# Reshaping a minibinder interface, residue by residue

The target is a pyridoxamine 5'-phosphate oxidase N-terminal domain-containing protein from Sporomusaceae, or possibly one domain of it: MTNETQCTKSLITINSEIKDVILASPFIALASVSETGQPHLIVVGKVKEIRDDSHLVFGVYKMDVTRQNLSQTGDLQVVAVSGKVGYRFTGKAVVQDSELVFSIHQVDTLL

The starting design is a 64-residue minibinder: MKFKFNGYGIEIEIDGDDLSPEDAEELIRAFYDLVTETVKRHNGKISSEEIKELLEAIKKMLES

Predicted structure:
Amino acid sequence: MTNETQCTKSLITINSEIKDVILASPFIALASVSETGQPHLIVVGKVKEIRDDSHLVFGVYKMDVTRQNLSQTGDLQVVAVSGKVGYRFTGKAVVQDSELVFSIHQVDTLL
Amino acid sequence: MKFKFNGYGIEIEIDGDDLSPEDAEELIRAFYDLVTETVKRHNGKISSEEIKELLEAIKKMLES
């Protein structure tokens, strides 16, 4: 299916180098924002799953504020770092069935 | 141990049991990037001076 029927940002499929950094990262940092622009930053130990090379799945343990922010804005930024290499992922997330499912729309290199 | 910070319109929660002292520089880099990008998306509600104070607080927590 082509993505030419929409004017929004397309889903990004990440390569093996990026996946390796995500899986090797000692932690994953998440930033959500409320409707009023208040950021909420948390750290999780690891991603639960890299689904279809385009989604990052996290558990929702101790994520009450993050869940509320996502219900309002859906915006999430995610950072993974391994040594000298790091990536920031920008996109949308929803909470479904006790999972946070993050769709990758943009990838930037930190270093 | 847990680090919780609420200031400058930002809330941060870090579970220290998941981190080692070796992770400190990576964590500071990740948080600097995330705070900077979040502020850009929401009209810069935190000043650069406040970002520096936030990162110093995190740095002191990791050094203790």
């Amino acid at each position: 299916m082509t993505n030419e029927t929409q004017c929004t940002k397309s889903l990004i499929t990440i390569n093996s180098e990026i996946k390796d950094v995500i899986l090797a990262s000692p932690f994953i940092a998440l930033a959500s924002v409320s409707e009023t622009g208040q950021p909420h930053l948390i750290v999780v130990g690891k991603v639960k799953e890299i689904r279809d090379d385009s989604h990052l799945v996290f558990g929702v343990y101790k994520m009450d504020v993050t869940r509320q922010n996502l219900s309002q804005t859906g915006d999430l930024q995610v950072v993974a770092v391994s040594g000298k290499v790091g990536y920031r992922f920008t996109g949308k997330a929803v909470v479904q069935d006790s999972e946070l499912v993050f769709s990758i729309h943009q990838v930037d290199t930190l270093l | 141990m847990k680090f919780k910070f609420n200031g400058y319109g930002i809330e941060i929660e870090i579970d220290g049991d998941d981190l080692s002292p070796e992770d400190a520089e990576e964590l500071i880099r990740a948080f600097y990037d995330l705070v900077t990008e979040t502020v850009k998306r929401h009209n810069g509600k935190i000043s650069s001076e406040e970002i520096k104070e936030l990162l110093e607080a995190i740095k002191k927590m990791l050094e203790s």

The site is largely a sheet of target strands. The binder's second strand pairs with its edge through backbone hydrogen bonds to target Pro39 and Leu41. The binder's first helix covers a hydrophobic face that includes target Phe27, Ala29 and Val79, bordered by the polar Gln77 and Arg88.

All structures and binding effects here are computed, not measured. Each variant is made from the parent sequence, the best design so far, and replaces it only if predicted binding improves.

## The paired strand and the neighboring helix

The first substitution is Ile12Trp, at a strand residue resting against target Leu41. In this binder, it sharply reduces predicted binding. No reliable bound arrangement emerges, possibly because the indole ring is too large to fit beside the paired backbones.

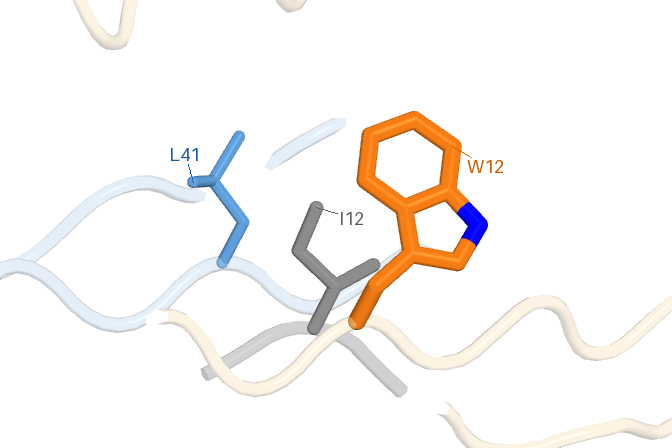
Ile12Trp is shown beside target Leu41, with the old side chain gray, the new one orange and target residues blue, as in all the close-ups. Here and below, any dashes link polar atoms that lie close in one sampled model; a bond that most other predictions lack is treated as absent in the text.

Glu11Gln/Ile12Phe changes the same isoleucine along with Glu11, which pairs with the target backbone and hydrogen-bonds to target His40. The pair renders the binder far less potent in the prediction, and its placement becomes uncertain. An aromatic ring at position 12 is again a suspect, although the glutamine may contribute.

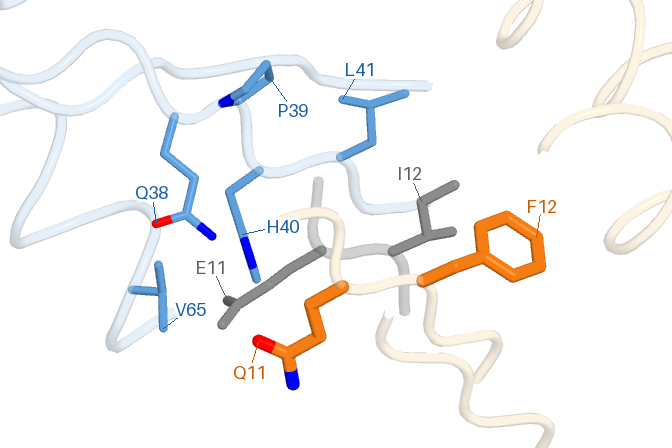
Glu11Gln/Ile12Phe is overlaid on the parent's pose near target Pro39, His40 and Leu41.

Asp23Gly/Ala30Asn/Leu34Met alters the helix. Asp23 touches target Pro26 and Phe27, Ala30 touches target Phe27 and Val79, and Leu34 lies among target Ala29, Ala31, Gln77 and Val79. Basically, the trio pushes predicted binding steeply downward, leaving no dependable complex. Glycine may loosen the helix, and asparagine may bury a polar group, but the effects cannot be separated.

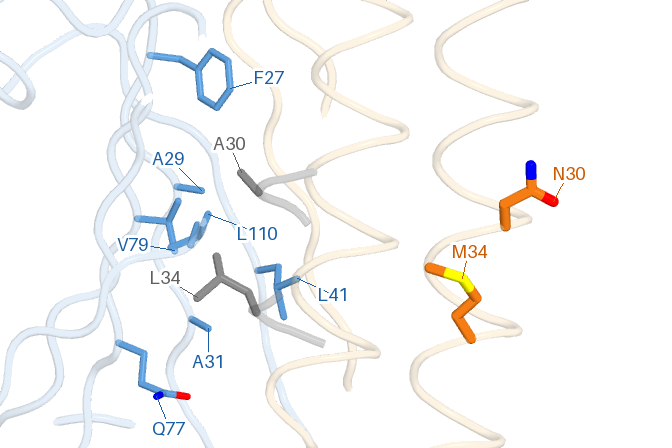
Ala30Asn and Leu34Met are overlaid on the parent's pose near target Phe27, Ala29 and Val79.

In Arg29Tyr/Ala30Tyr/Val35Phe, rings replace Ala30, an arginine bonded to the backbone of target Gly83, and a valine grazing target Leu41. The computed consequence is that binding worsens greatly. The binder finds no convincing position, perhaps because the added bulk holds its helix off the sheet.

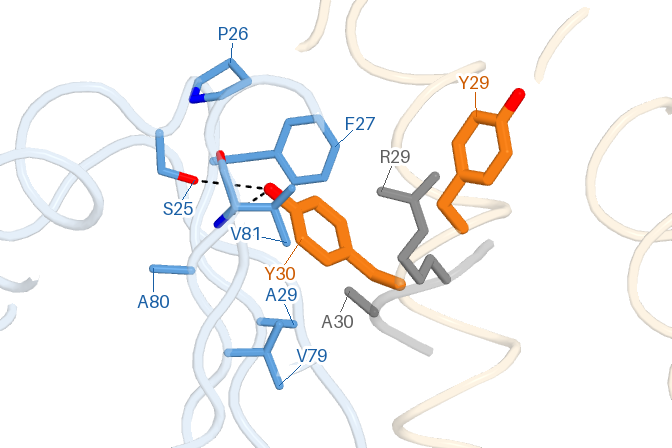
Arg29Tyr and Ala30Tyr appear with target Pro26, Phe27, Val79 and Val81.

Ile10Trp/Val35Phe/Thr38Phe enlarges Val35 together with two residues that lean on target Pro39. Judged against the parent sequence, it confers diminished binding in the prediction. The bound geometry is unresolved, and crowding around the target's edge strand is one possible cause.

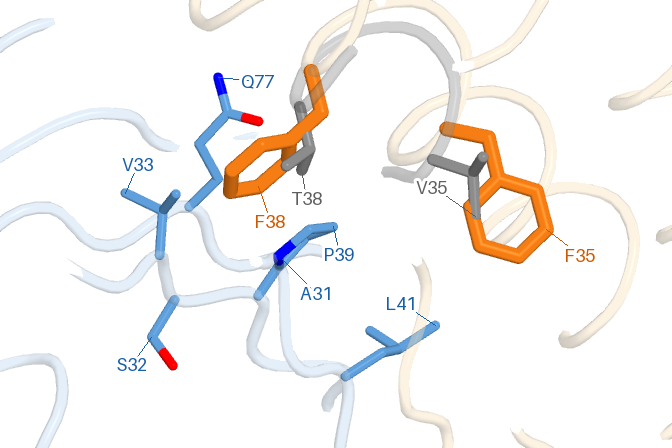
Val35Phe and Thr38Phe appear with target Val33, Pro39 and Leu41.

Glu13Phe replaces a strand residue that lies against target His40 and pairs with the backbone of target Leu41. In this binder, it strongly reduces modelled binding. No trustworthy complex results, so a preference for a flexible, polar side chain here is only an inference.

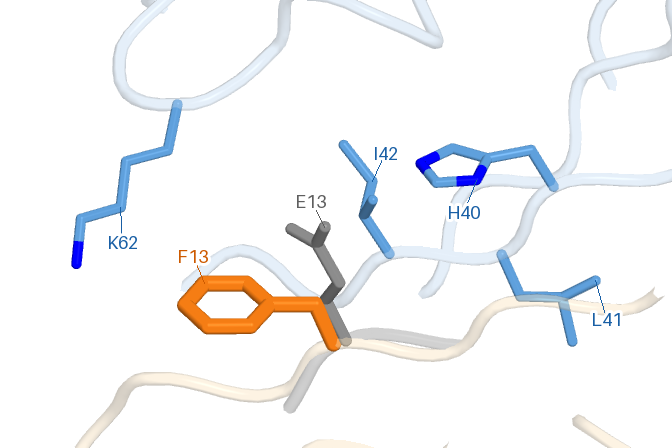
Glu13Phe is shown near target His40, Leu41, Ile42 and Lys62.

Gly9Thr adds a side chain to a loop residue that just brushes target Gln38 and Pro39. It is predicted to render the binder much less potent, with no well-defined docking. Glycine allows backbone angles that threonine resists, and the turn into the paired strand may need them.

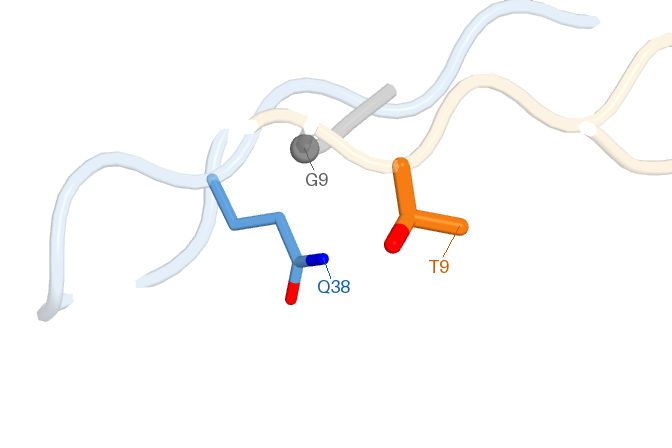
Gly9Thr is shown beside target Gln38.

Glu11Ser/Thr38Val shortens the residue bonded to target His40 and swaps a hydroxyl for a methyl beside target Pro39. Basically, the pair pushes predicted binding upward, and this variant becomes the parent sequence. Ser11 keeps the backbone pairing and the histidine hydrogen bond without lying against the ring. Val38 still meets the proline and may suit its nonpolar surface better, though either substitution could be responsible.

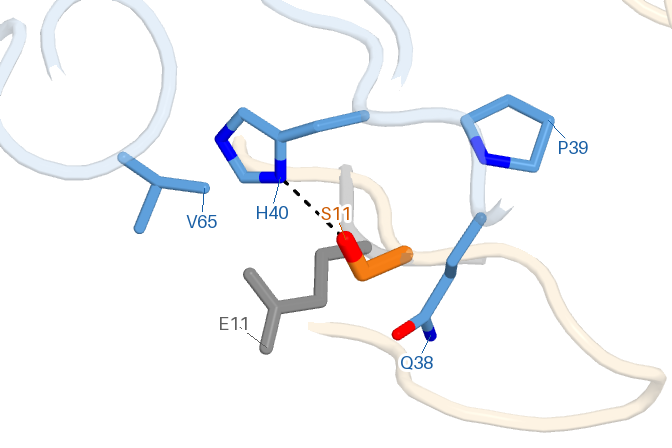
Glu11Ser appears with target Gln38, Pro39 and His40.

## The helix from target Phe27 to target Arg88

Leu27Ile/Glu37Lys changes a leucine touching target Phe27 and a glutamate salt-bridged to target Arg88. The predicted consequence is that binding worsens severely, with no credible placement of the binder. Lysine may repel the arginine, and beta-branched isoleucine may also sit less comfortably in the helix.

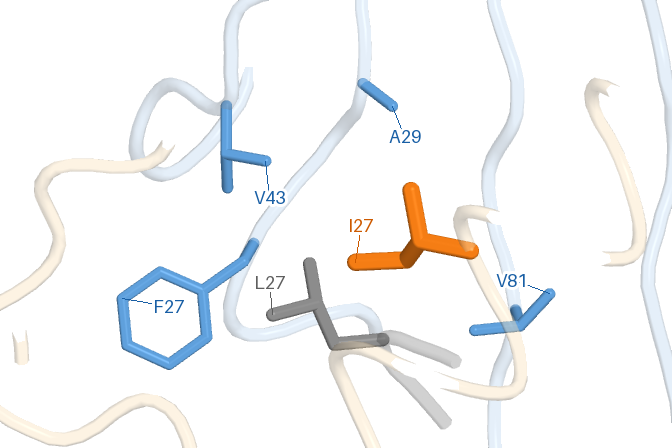
Leu27Ile is shown among target Phe27, Ala29, Val43 and Val81.

Glu26Leu replaces a glutamate that lies against target Pro26, Phe27 and Val81 and hydrogen-bonds to the backbone of target Gly83. Judged against the parent sequence, it confers improved binding in the model and is carried forward. Leucine keeps the nonpolar contacts, while binder positions 26 and 29 lose their bonds to that glycine and binder Leu19 leaves target Phe27. Matching this greasy patch seems to be worth more than those interactions.

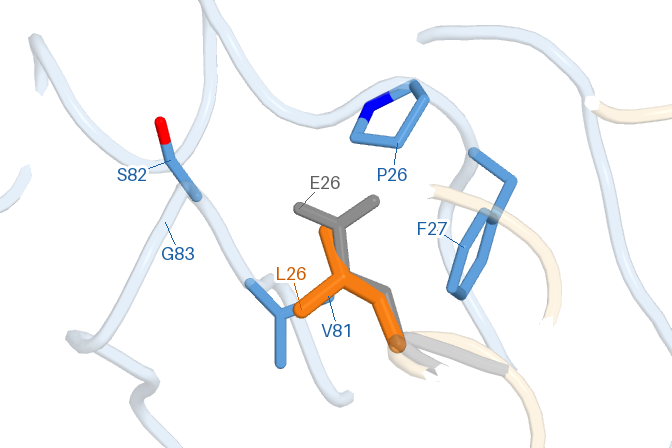
Glu26Leu appears with target Pro26, Phe27, Val81 and Gly83.

Ser11Met/Arg29Gln alters the serine bonded to target His40 and an arginine that now reaches target Leu110 and Leu111. In this binder, the pair reduces predicted binding. Met11 retains the backbone pairing but trades the histidine hydrogen bond for simple contact, and Gln29 has no lasting partner. Either loss could explain the decline, which comes despite some new contacts elsewhere.

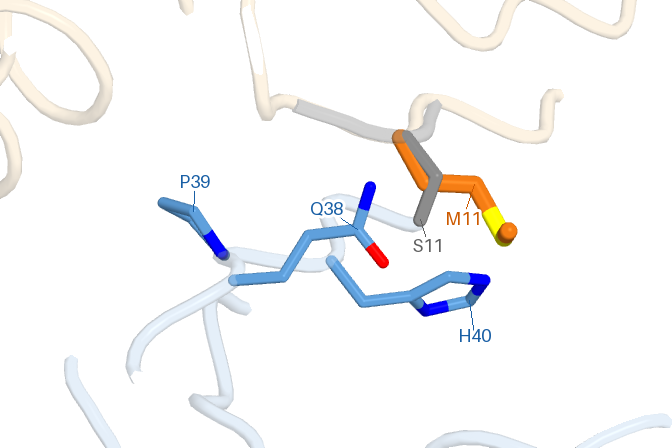
Ser11Met is shown near target Gln38, Pro39 and His40.

Arg41Thr shortens a helix residue that only skims target Gln77, Thr90 and Gln106. It renders the binder neither more nor less potent in the prediction, so the parent sequence stays. Threonine makes no persistent contact, suggesting that the arginine contributes little at this stage.

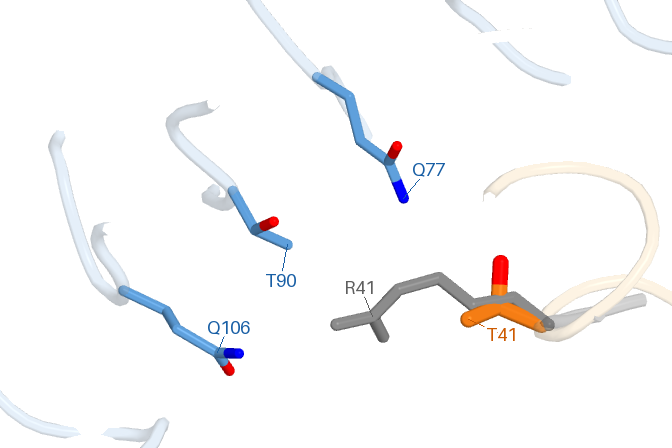
Arg41Thr appears with target Gln77, Thr90 and Gln106.

Glu37Ser replaces the glutamate that forms a salt bridge with target Arg88. Basically, it pushes computed binding upward, and it joins the parent sequence. Serine stays against the arginine and hydrogen-bonds to both it and target Gln77. A short polar group may fit this border better than a long charged one, with less flexibility to lose on binding.

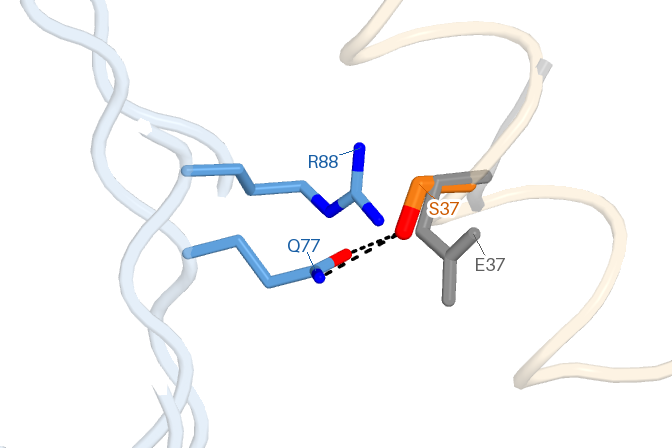
Glu37Ser is shown with target Gln77 and Arg88.

## The sheet face and its margins

Phe3Val/Ile14Val/Ala24Lys involves little direct contact: Ile14 grazes target Val43, and the other two have no regular target partner. The modelled consequence is that binding improves, and all three are kept. The new side chains remain just as peripheral, but binder Ile12, Leu27 and Val38 settle against target Leu41, Val43 and Gln77, respectively. Repacking within the binder may be the cause, since contacts at the substituted positions do not explain the gain.

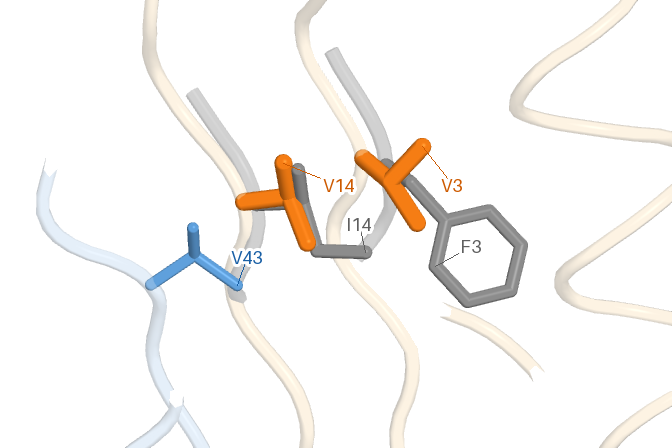
Phe3Val and Ile14Val appear with target Val43.

Ser11Leu/Leu26Trp changes the serine bonded to target His40 and the leucine covering target Phe27 and Val81. Judged against the parent sequence, it confers no clear change in predicted binding and is set aside. Trp26 extends to target Lys84, Val85 and Leu110 and bonds to the backbone of target Gly83, while Leu11 loses the histidine hydrogen bond. A gain and a loss may cancel, or both may be small.

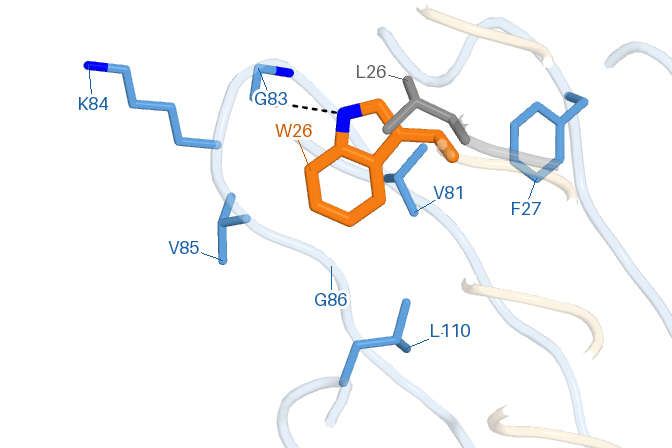
Leu26Trp is shown among target Phe27, Val81, Gly83 and Leu110.

Glu13Trp/Asp23Met replaces two acidic residues, one paired with the backbone of target Leu41 and one touching target Pro26. In this binder, the combination reduces expected binding. Both interactions survive and Trp13 adds contact with target His40 and Val65, but binder Phe31 slips off target Ala29, among other losses. As with phenylalanine, a ring at position 13 may disturb the fit, although the methionine could share the blame.

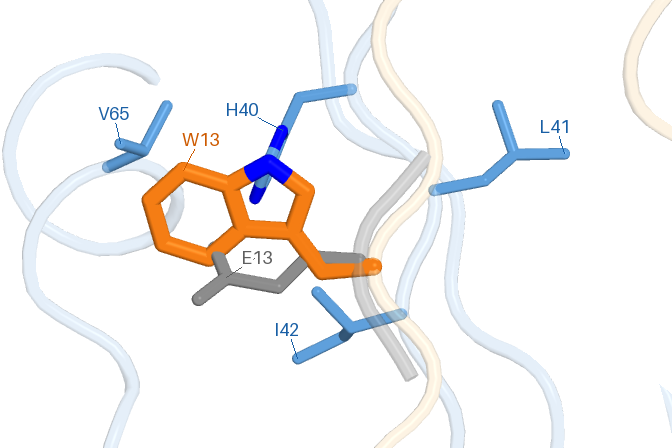
Glu13Trp appears with target His40, Leu41 and Val65.

Leu27Met alters a helix residue now lying against target Phe27 and Val43. It is predicted to leave the binder about as potent as before, and leucine is retained. Methionine touches the same residues, so this spot appears to accept either flexible hydrophobic side chain.

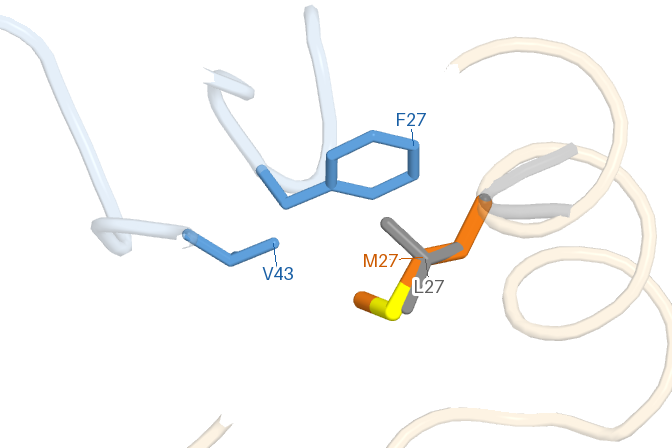
Leu27Met is shown with target Phe27 and Val43.

Ile10Ala/Ile12Val/Gly44Ile trims the strand residues facing target Pro39 and Leu41 and enlarges a loop glycine with no stable target contact. Basically, the trio pushes predicted binding upward and enters the parent sequence. Ala10 and Val12 keep their partners, Ile44 reaches target Gly37 and Pro39, and binder Asn6 gains a hydrogen bond to target Gln38. A slimmer strand may seat more easily, or the new loop contact may supply the benefit.

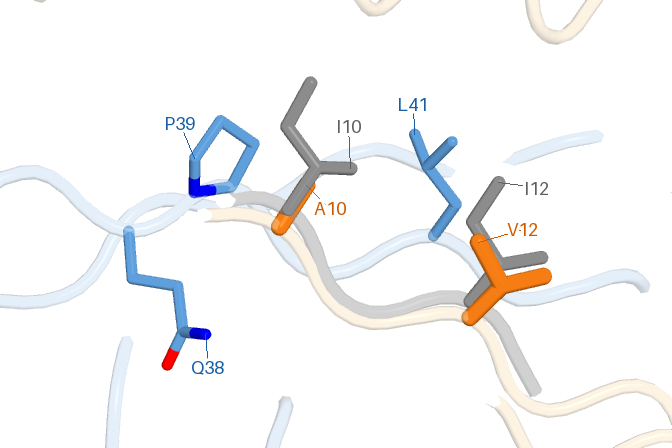
Ile10Ala and Ile12Val appear with target Gln38, Pro39 and Leu41.

Asp23Asn removes the charge from a helix residue resting on target Pro26. The predicted consequence is that binding holds, and the parent sequence is unchanged. Asparagine makes the same contact, suggesting that charge matters little here.

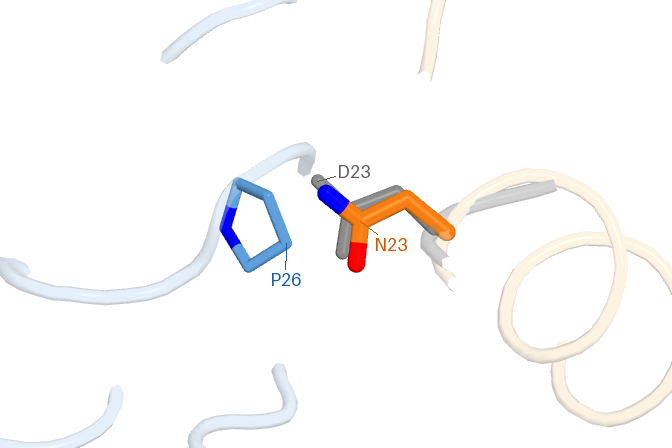
Asp23Asn is shown beside target Pro26.

## The whole interface

The best design is the variant that introduces Ile10Ala/Ile12Val/Gly44Ile, and it is predicted to bind far better than the start, with a confidently modelled interface. It also carries Glu11Ser/Thr38Val, Glu26Leu, Glu37Ser and Phe3Val/Ile14Val/Ala24Lys.

Its sequence is: MKVKFNGYGASVEVDGDDLSPEDKELLIRAFYDLVTSVVKRHNIKISSEEIKELLEAIKKMLES

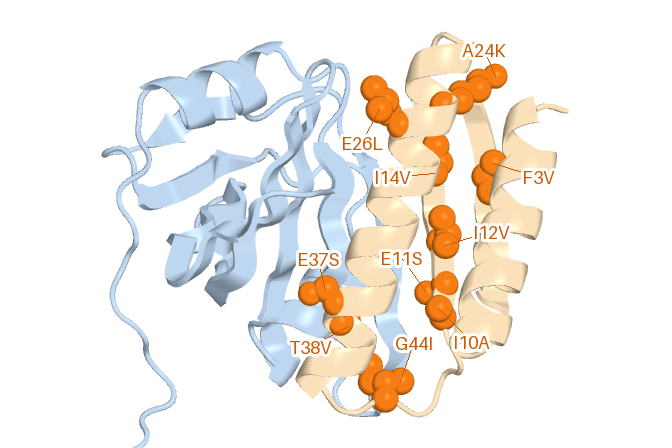
The final complex shows the target in pale blue and the binder in pale orange, with side chains that differ from the start as orange spheres.

The predictions favor a binder strand that pairs with target Pro39 and Leu41 through the backbones of positions 11 and 13 and carries modest side chains: alanine at 10, valine at 12 and 14, and a serine at 11 that bonds to target His40. Binder Asp15 adds a salt bridge to target Lys62, while binder Ile44 and Ile46 cover target Pro39.

On the helix, they favor a nonpolar face of Leu26, Leu27, Ala30, Phe31, Leu34 and Val38, running from target Phe27 across the sheet to target Val33. At its polar border, binder Asp33 pairs with target Arg88, and binder Ser37 links that arginine with target Gln77. Leu26 and Ser37 have the clearest support, because each improves predicted binding alone.

The predictions argue against aromatic residues at binder positions 12 and 13 and against threonine in place of Gly9. Bulk at 10, 30, 35 and 38 and a positive charge at 37 also look unfavorable, though that evidence comes only from combined substitutions. Overall, they favor compact side chains matched to the local polarity over large ones that simply touch more of the target.